Designing a minibinder for a type III secretion chaperone

The binder covers a face of beta strands and their bordering loops on a type III secretion system chaperone from Gammaproteobacteria. This surface mixes nonpolar side chains with polar and acidic ones, and the 75-residue binder meets it mainly with helices 3 and 4. All structures and binding outcomes here come from computer prediction, and none has been measured experimentally.

Target sequence: MFRILQRNPKERYILKVSSHYFSFLLSTIGGYDRMSYKQNVEENLQHFAESIGLGELSLNEHDACGLCFDDTLIVNMEYLEEDEALVFVSSVKPMDAHDDAKTSLYEKLLSLNLQHHSMQGAFNALNHDKSEVLLIRSMLASSDYGNFESTLEKFVNTLEWVISEVDNTESDGTAAPKESGPKTPPTAPGGPGDMGMMV

Starting binder: MRSMEEYVKEIEEIVKTYDPEEATEKIIEAYKEFKSQNPSAEELFKLRQIIFKILMRNPNFKEQAAYVWLFLIRL

The predicted pose of the binder on its target:
Amino acid sequence: MFRILQRNPKERYILKVSSHYFSFLLSTIGGYDRMSYKQNVEENLQHFAESIGLGELSLNEHDACGLCFDDTLIVNMEYLEEDEALVFVSSVKPMDAHDDAKTSLYEKLLSLNLQHHSMQGAFNALNHDKSEVLLIRSMLASSDYGNFESTLEKFVNTLEWVISEVDNTESDGTAAPKESGPKTPPTAPGGPGDMGMMV
Amino acid sequence: MRSMEEYVKEIEEIVKTYDPEEATEKIIEAYKEFKSQNPSAEELFKLRQIIFKILMRNPNFKEQAAYVWLFLIRL
């Protein structure tokens, strides 16, 4: 992919054949793109909101958007302009500062991260002060709606599965996240704020 | 020391009293004060979830909910 070509004499044949290719590059640099990646994210969010009967769903002035599934599962999204990415972030569980169970939990989380089929592109991490386990997934901001909807569904399913795995040390580990989707319509920013219990 | 319930009441009053920009700043400062009391991680988690719900159910503040949550989790 040659988004910006270095002036290289060895590439004269490519430049000559690709006159329309240079027009495309100039359009990208000059902002001739018909749809920005941020606008694509906004359209996917609105499409999703319409498909499940939520009023409007959009990024705020800080490029963030939030959903709540089953009155308990907060899923926050952040558009990262510099990375051209949409990032999903949710809490898996709080972590106490006590160290007795902490090492075992870290080992469990690292082991889960290796289970690519079950994690479906998400990964576990600690927040800055190690007080919380987060589930994180990144995707391209340019993704079409089908990929967006599929990624969100997988993220919610993985979140439920990881919470269960972390809360149940006797799980046999044979249950993969199910592709069930949201159990109840999520609550959008800007819609009625009737939320179930978070605890 | 102030209880989580006292912080929740304060935050509910903040969203009734201030515009979204000023309210956001005051909510963050209230959360920082609660955190400085060395509460459990469970209590911090619960307060963040409650803050998210308060913001989501207020028409003037729904757009701030994700940003505030992300800001607080990164402190």

Each variant is built on and compared with the baseline, the best design so far. Changed residues always belong to the binder, and the partners they contact belong to the target.

1. What does Lys46→Glu + Met56→Ile + Ala66→Val do? In helix 3, Lys46 has no lasting partner and Met56 touches the target's Thr187, Ala188 and Pro189. Ala66, in helix 4, sits against Ala64, Cys65 and Asn76. Result: Predicted affinity falls sharply, with no reliable bound arrangement. Branched valine may crowd the strands, but any of the changes could be responsible.

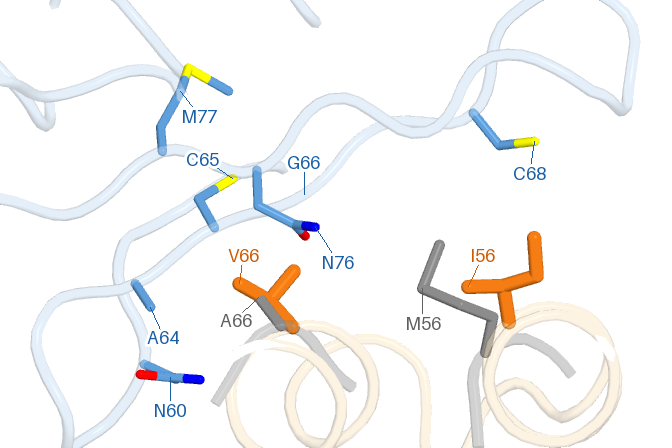
Ala66→Val and Met56→Ile are shown with target Ala64, Cys65 and Asn76, with old side chains gray, new ones orange and target residues blue. Dashes in these pictures mark polar contacts in a single prediction; the text goes by what most predictions agree on, which may be fewer bonds.

2. How does Phe52→Ala + Arg57→Gln + Lys62→Ala fare? Phe52, in helix 3, covers the target's Gly66 and Ile74. Arg57 makes no regular contact, and Lys62, in helix 4, lies against Pro189 and Gly190. Result: The combination is predicted to be very damaging, leaving the binder's placement uncertain. Removing an aromatic ring from the strand face is a plausible cause, though it is not isolated.

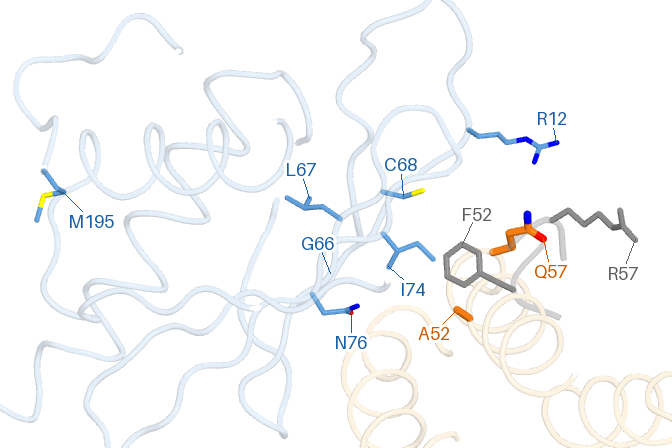
Phe52→Ala and Arg57→Gln are shown with target residues including Gly66 and Ile74.

3. What follows from Tyr67→Phe, in helix 4, where the tyrosine rests on the target's His62? Result: The change is predicted to be tolerated, with no clear gain, and is not kept. Phenylalanine still meets His62, suggesting that the hydroxyl adds little.

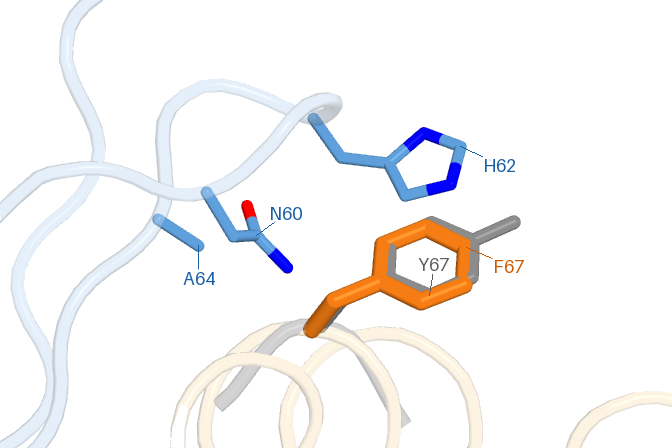
Tyr67→Phe is shown with target Asn60, His62 and Ala64.

4. What is the effect of Arg48→Ser, in helix 3, where the arginine forms a salt bridge with the target's Glu132? Result: This single change is computed to be highly unfavorable, and no dependable complex emerges. Serine has neither arginine's reach nor its charge, so the lost bridge is the likely cause.

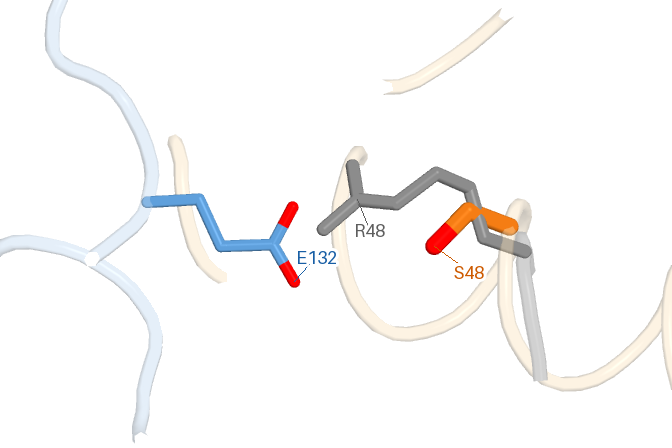
Arg48→Ser is shown with target Glu132.

5. How does Lys62→Asn + Leu70→Arg compare? Both sit in helix 4, Lys62 by the target's Pro189 and Gly190, and Leu70 against Asn76, Glu78 and Val89. Result: The variant is a much poorer predicted binder, without a convincing bound position. Despite the acidic Glu78 nearby, burying a long, charged arginine may be costly, although the other change could contribute.

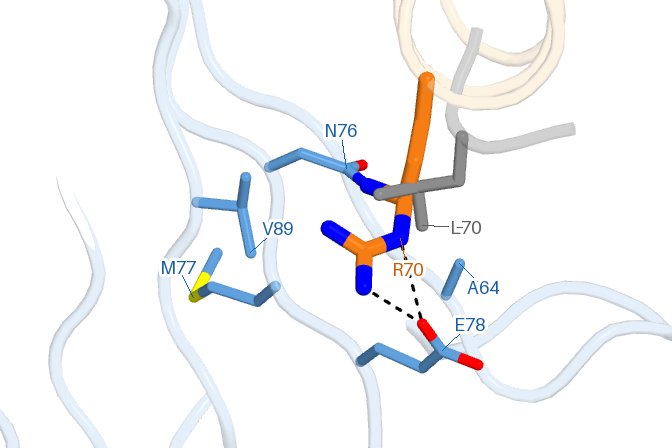
Leu70→Arg is shown with target Asn76, Glu78 and Val89.

6. What happens with Lys53→Phe + Arg57→Ala, in helix 3? Lys53 only grazes the target's Asp71, and Arg57 has no consistent partner. Result: Predicted affinity rises, and this becomes the baseline. Phe53 settles on Cys68 and Ile74, while Ala57 just brushes Met198. Covering nonpolar surface with the ring probably helps, though the changes are not tested separately.

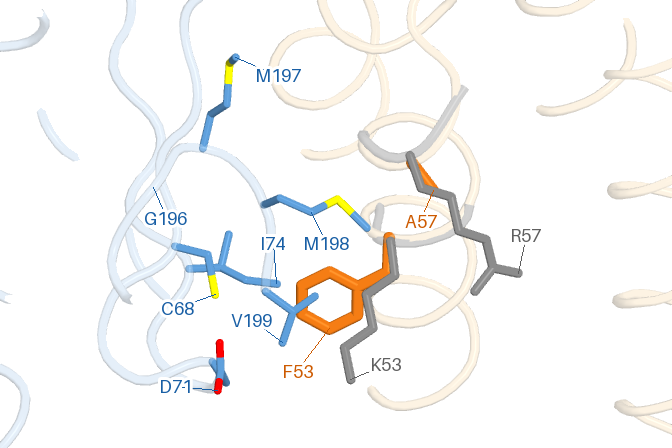
Lys53→Phe and Arg57→Ala are shown with target Cys68, Asp71, Ile74 and Met198.

7. What does Phe45→Ser do in helix 3, where the ring lies on the target's Ser91 and Pro94? Result: The change is predicted to be advantageous and joins the baseline. Ser45 keeps the Pro94 contact and hydrogen-bonds to Glu132, while the binder's Ile73 gains packing against Asn127. A small hydroxyl side chain seems to suit this partly polar edge better than a ring.

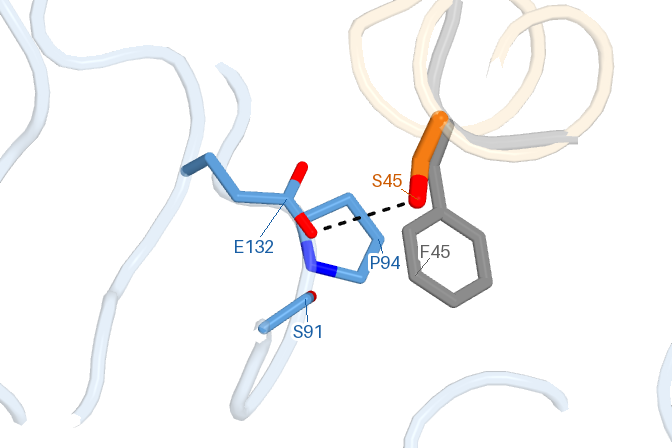
Phe45→Ser is shown with target Ser91, Pro94 and Glu132, with the old binder laid onto the new pose.

8. What comes of Phe53→His + Leu70→Phe? Phe53 covers the target's Cys68 and Ile74, and Leu70 meets Asn76, Glu78 and Val89. Result: Predicted affinity drops steeply. His53 finds no stable partner, and Phe70 leaves Glu78 while reaching Ile74 and Ser90. The binder shifts, and its Ala41, Glu42 and Ser45 all lose Pro94. Both a more polar ring at 53 and extra bulk at 70 could unsettle the fit.

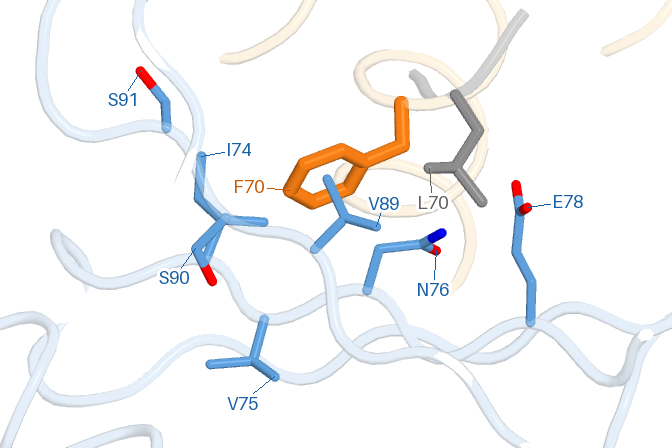
Leu70→Phe is shown with target Ile74, Asn76, Glu78, Val89 and Ser90.

9. How does Glu42→Gln fare in helix 3, where the glutamate leans on the target's Pro94? Result: Predicted affinity is essentially unchanged, and the baseline stands. The similarly shaped glutamine makes the same contact, so the charge appears unimportant.

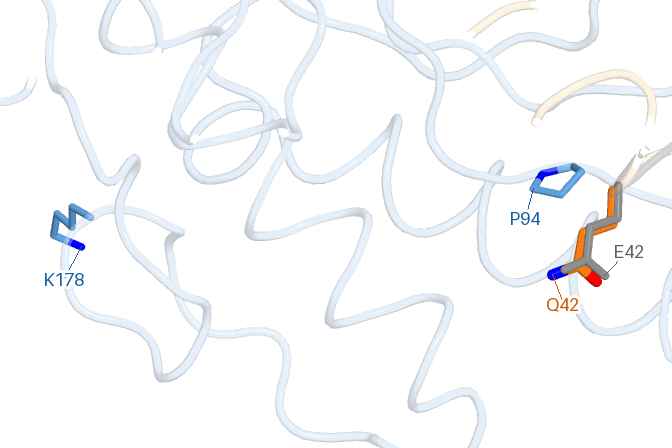
Glu42→Gln is shown with target Pro94 and Lys178.

10. What about Glu12→Val + Glu63→Gln + Ile73→Val? Glu12, in helix 1, has no regular partner. In helix 4, Glu63 makes a backbone hydrogen bond with the target's Asn60, and Ile73 makes one with Asn127 while packing against Asn127, Glu132 and Leu134. Result: The set is computed to be neutral and is not adopted. Both backbone bonds survive, which may explain the tolerance. Gln63 adds a hydrogen bond to Ser58, while Val73 packs only against Glu132.

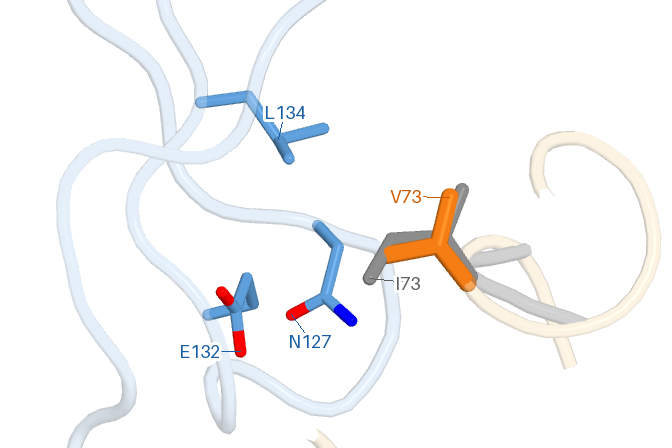
Ile73→Val is shown with target Asn127, Glu132 and Leu134.

11. What does Ala41→Pro + Leu70→Val + Leu75→Glu do? Ala41, in helix 3, touches the target's Pro94, Met95, Asp96 and Ser131, with a backbone hydrogen bond to Asp96. Leu70 meets Asn76, Glu78 and Val89, and the terminal Leu75 skims His128 and Asp129. Result: It is predicted to be severely damaging, and no trustworthy complex forms. Proline lacks a backbone NH, valine has less reach, and glutamate could repel Asp129, so each is a possible cause.

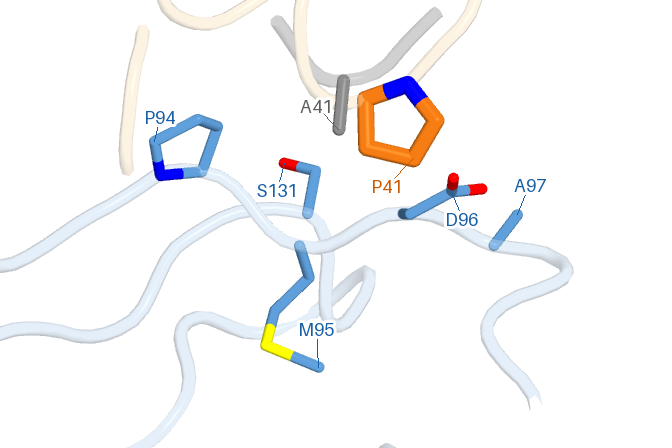
Ala41→Pro is shown with target Pro94, Met95, Asp96 and Ser131.

12. How does Ser45→Tyr + Gln49→Phe + Asn58→Met compare? In helix 3, Ser45 touches the target's Pro94 and bonds to Glu132, and Gln49 rests on Ile74. Asn58, in a loop, has no lasting contact. Result: This is a far poorer predicted binder. Tyr45 lies on Ser91 and Pro94 without the Glu132 bond, and Met58 finds no partner. Phe49 meets Thr72 and Ile74, while the binder's Phe53 loses Ile74. The lost bond and competition between rings may both matter.

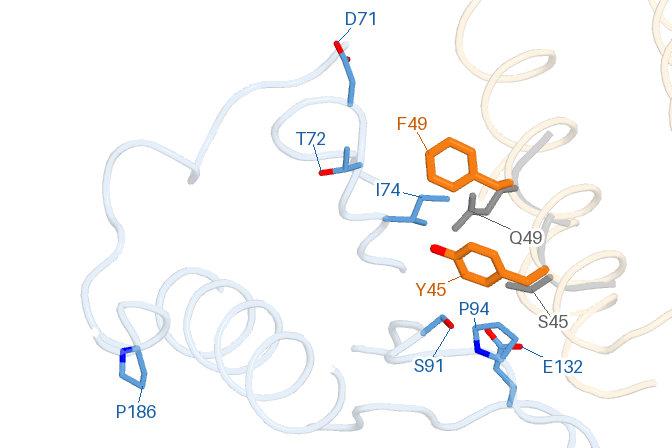
Ser45→Tyr and Gln49→Phe are shown with target Thr72, Ile74, Ser91, Pro94 and Glu132.

13. What follows from Glu42→Gln + Phe52→Trp + Ile73→Val? Glu42 touches the target's Pro94, Phe52 now touches only Ile74, and Ile73 meets Asn127, Glu132 and Leu134. Result: The combination is computed to be favorable and becomes the baseline. Trp52 spans Gly66, Leu67, Cys68 and Ile74 and hydrogen-bonds to Asn76. Gln42 keeps Pro94, and Val73 gives up Leu134. The broad indole and its NH may explain the gain, since the other changes appeared in neutral variants, but tryptophan is not tested alone.

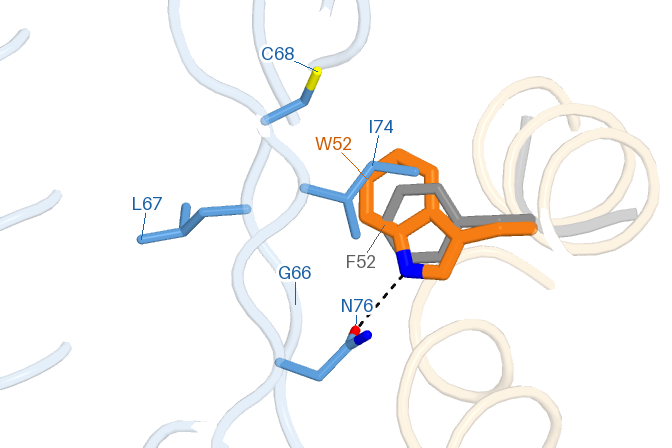
Phe52→Trp is shown with target Gly66, Leu67, Cys68, Ile74 and Asn76.

14. What is the effect of Lys62→Ala, in helix 4, where the lysine now has no persistent contact? Result: Predicted affinity holds level, and the change is not kept. Alanine has no partner either, so this side chain seems dispensable in the present baseline.

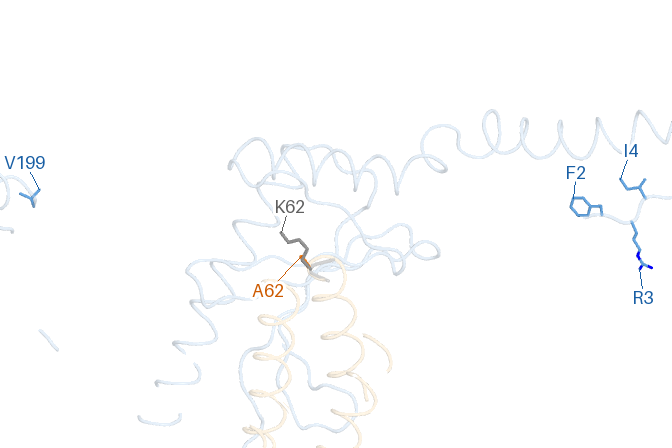
Lys62→Ala is shown with target Phe2, Arg3, Ile4 and Val199.

15. How does Gln64→Asp fare in helix 4, where the glutamine hydrogen-bonds to the target's Asn60 and Glu61? Result: It is predicted to be tolerated, and the baseline stays. Asp64 bonds only to Asn60, suggesting that the Glu61 bond contributes little.

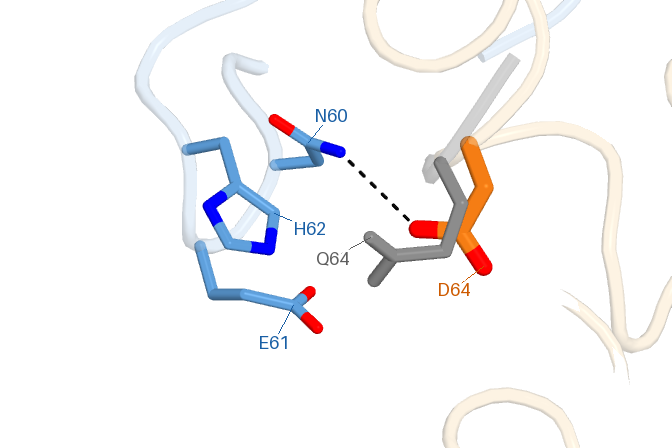
Gln64→Asp is shown with target Asn60, Glu61 and His62.

16. What happens with Ala66→Thr + Tyr67→Gln, in helix 4? Ala66 sits against the target's Ala64, Cys65 and Asn76, and Tyr67 against His62. Result: Predicted affinity falls a long way. Thr66 adds hydrogen bonds to Asn76 and the backbone of Cys65 and Gly66, and Gln67 bonds to Asn60 while still touching His62. However, the binder's Gln64 loses its bonds and its Glu21 nears the like-charged Glu61. The contacts do not fully explain so large a drop, though crowding at 66 or losing the ring at 67 might.

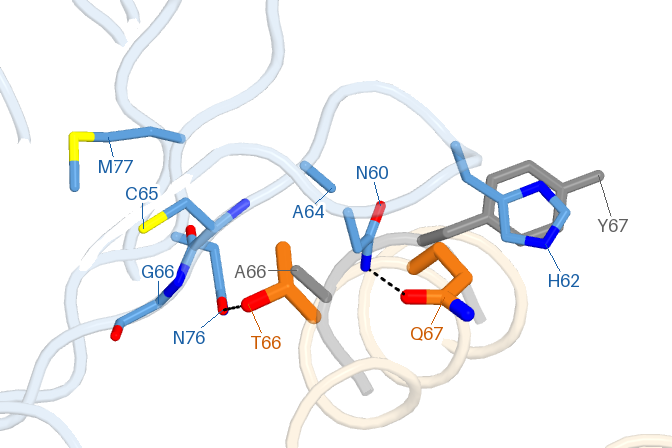
Ala66→Thr and Tyr67→Gln are shown with target Asn60, His62, Cys65, Gly66 and Asn76.

17. What does Ala41→Glu + Gln42→Asn + Leu70→Met do? Ala41 touches the target's Met95 and Ser131 and makes a backbone bond with Asp96. Gln42 rests on Pro94, and Leu70 on Asn76, Glu78 and Val89. Result: The variant is computed to be unfavorable. Glu41 gains a salt bridge to Lys102 but loses the Asp96 bond, the shorter Asn42 only skims Pro94 and Met95, and Met70 keeps leucine's partners. A looser hold on this loop may outweigh the new bridge.

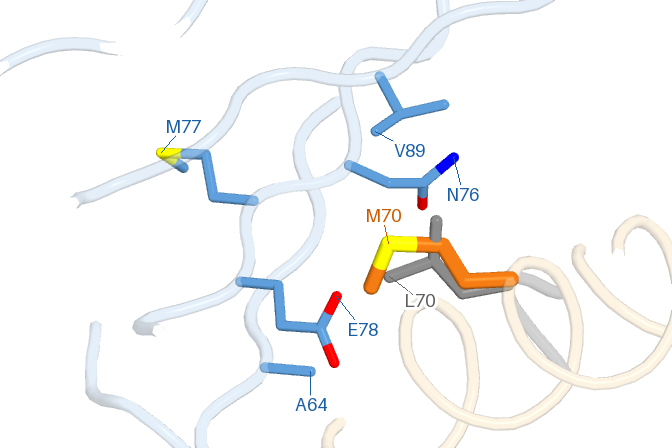
Leu70→Met is shown with target Asn76, Glu78 and Val89.

The best design overall is variant 13, a far better predicted binder than the start, with a confidently modelled interface. It carries Glu42→Gln + Phe45→Ser + Phe52→Trp + Lys53→Phe + Arg57→Ala + Ile73→Val.

Final binder: MRSMEEYVKEIEEIVKTYDPEEATEKIIEAYKEFKSQNPSAQELSKLRQIIWFILMANPNFKEQAAYVWLFLVRL

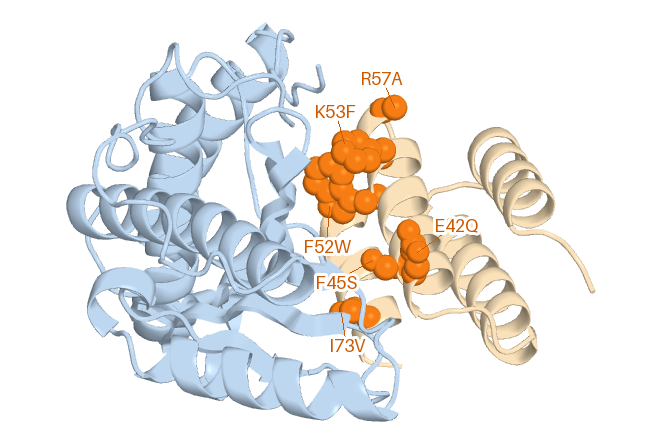
The final complex is shown with the target pale blue, the binder pale orange and side chains that differ from the start as orange spheres.

For this target, the predictions favor aromatic side chains at binder positions 52 and 53, covering the strand patch around the target's Cys68 and Ile74. They also favor arginine at 48 and a small polar serine at 45, both engaging the target's Glu132. These last two preferences are the best supported, because each rests on a single change.

The binder's helix 4 fares best with a small alanine at 66, tyrosine or phenylalanine at 67, and leucine at 70, while alanine at 41 suits the loop around the target's Asp96. Every variant replacing Ala41, Ala66 or Leu70 is a poorer predicted binder, though always with other changes present. Salt bridges from the binder's Lys35 to Asp129 and from its Arg74 to Glu78 appear in both the starting and final models but are untested. Binder positions 42, 62, 63, 64 and 73 allow some variation.

The predictions argue against serine at 48 and a ring at 45, and more tentatively against shrinking 52, branching at 66, or placing charge or extra bulk at 70. New hydrogen bonds or salt bridges alone do not ensure higher predicted affinity, so the favored designs add contacts while keeping the existing fit.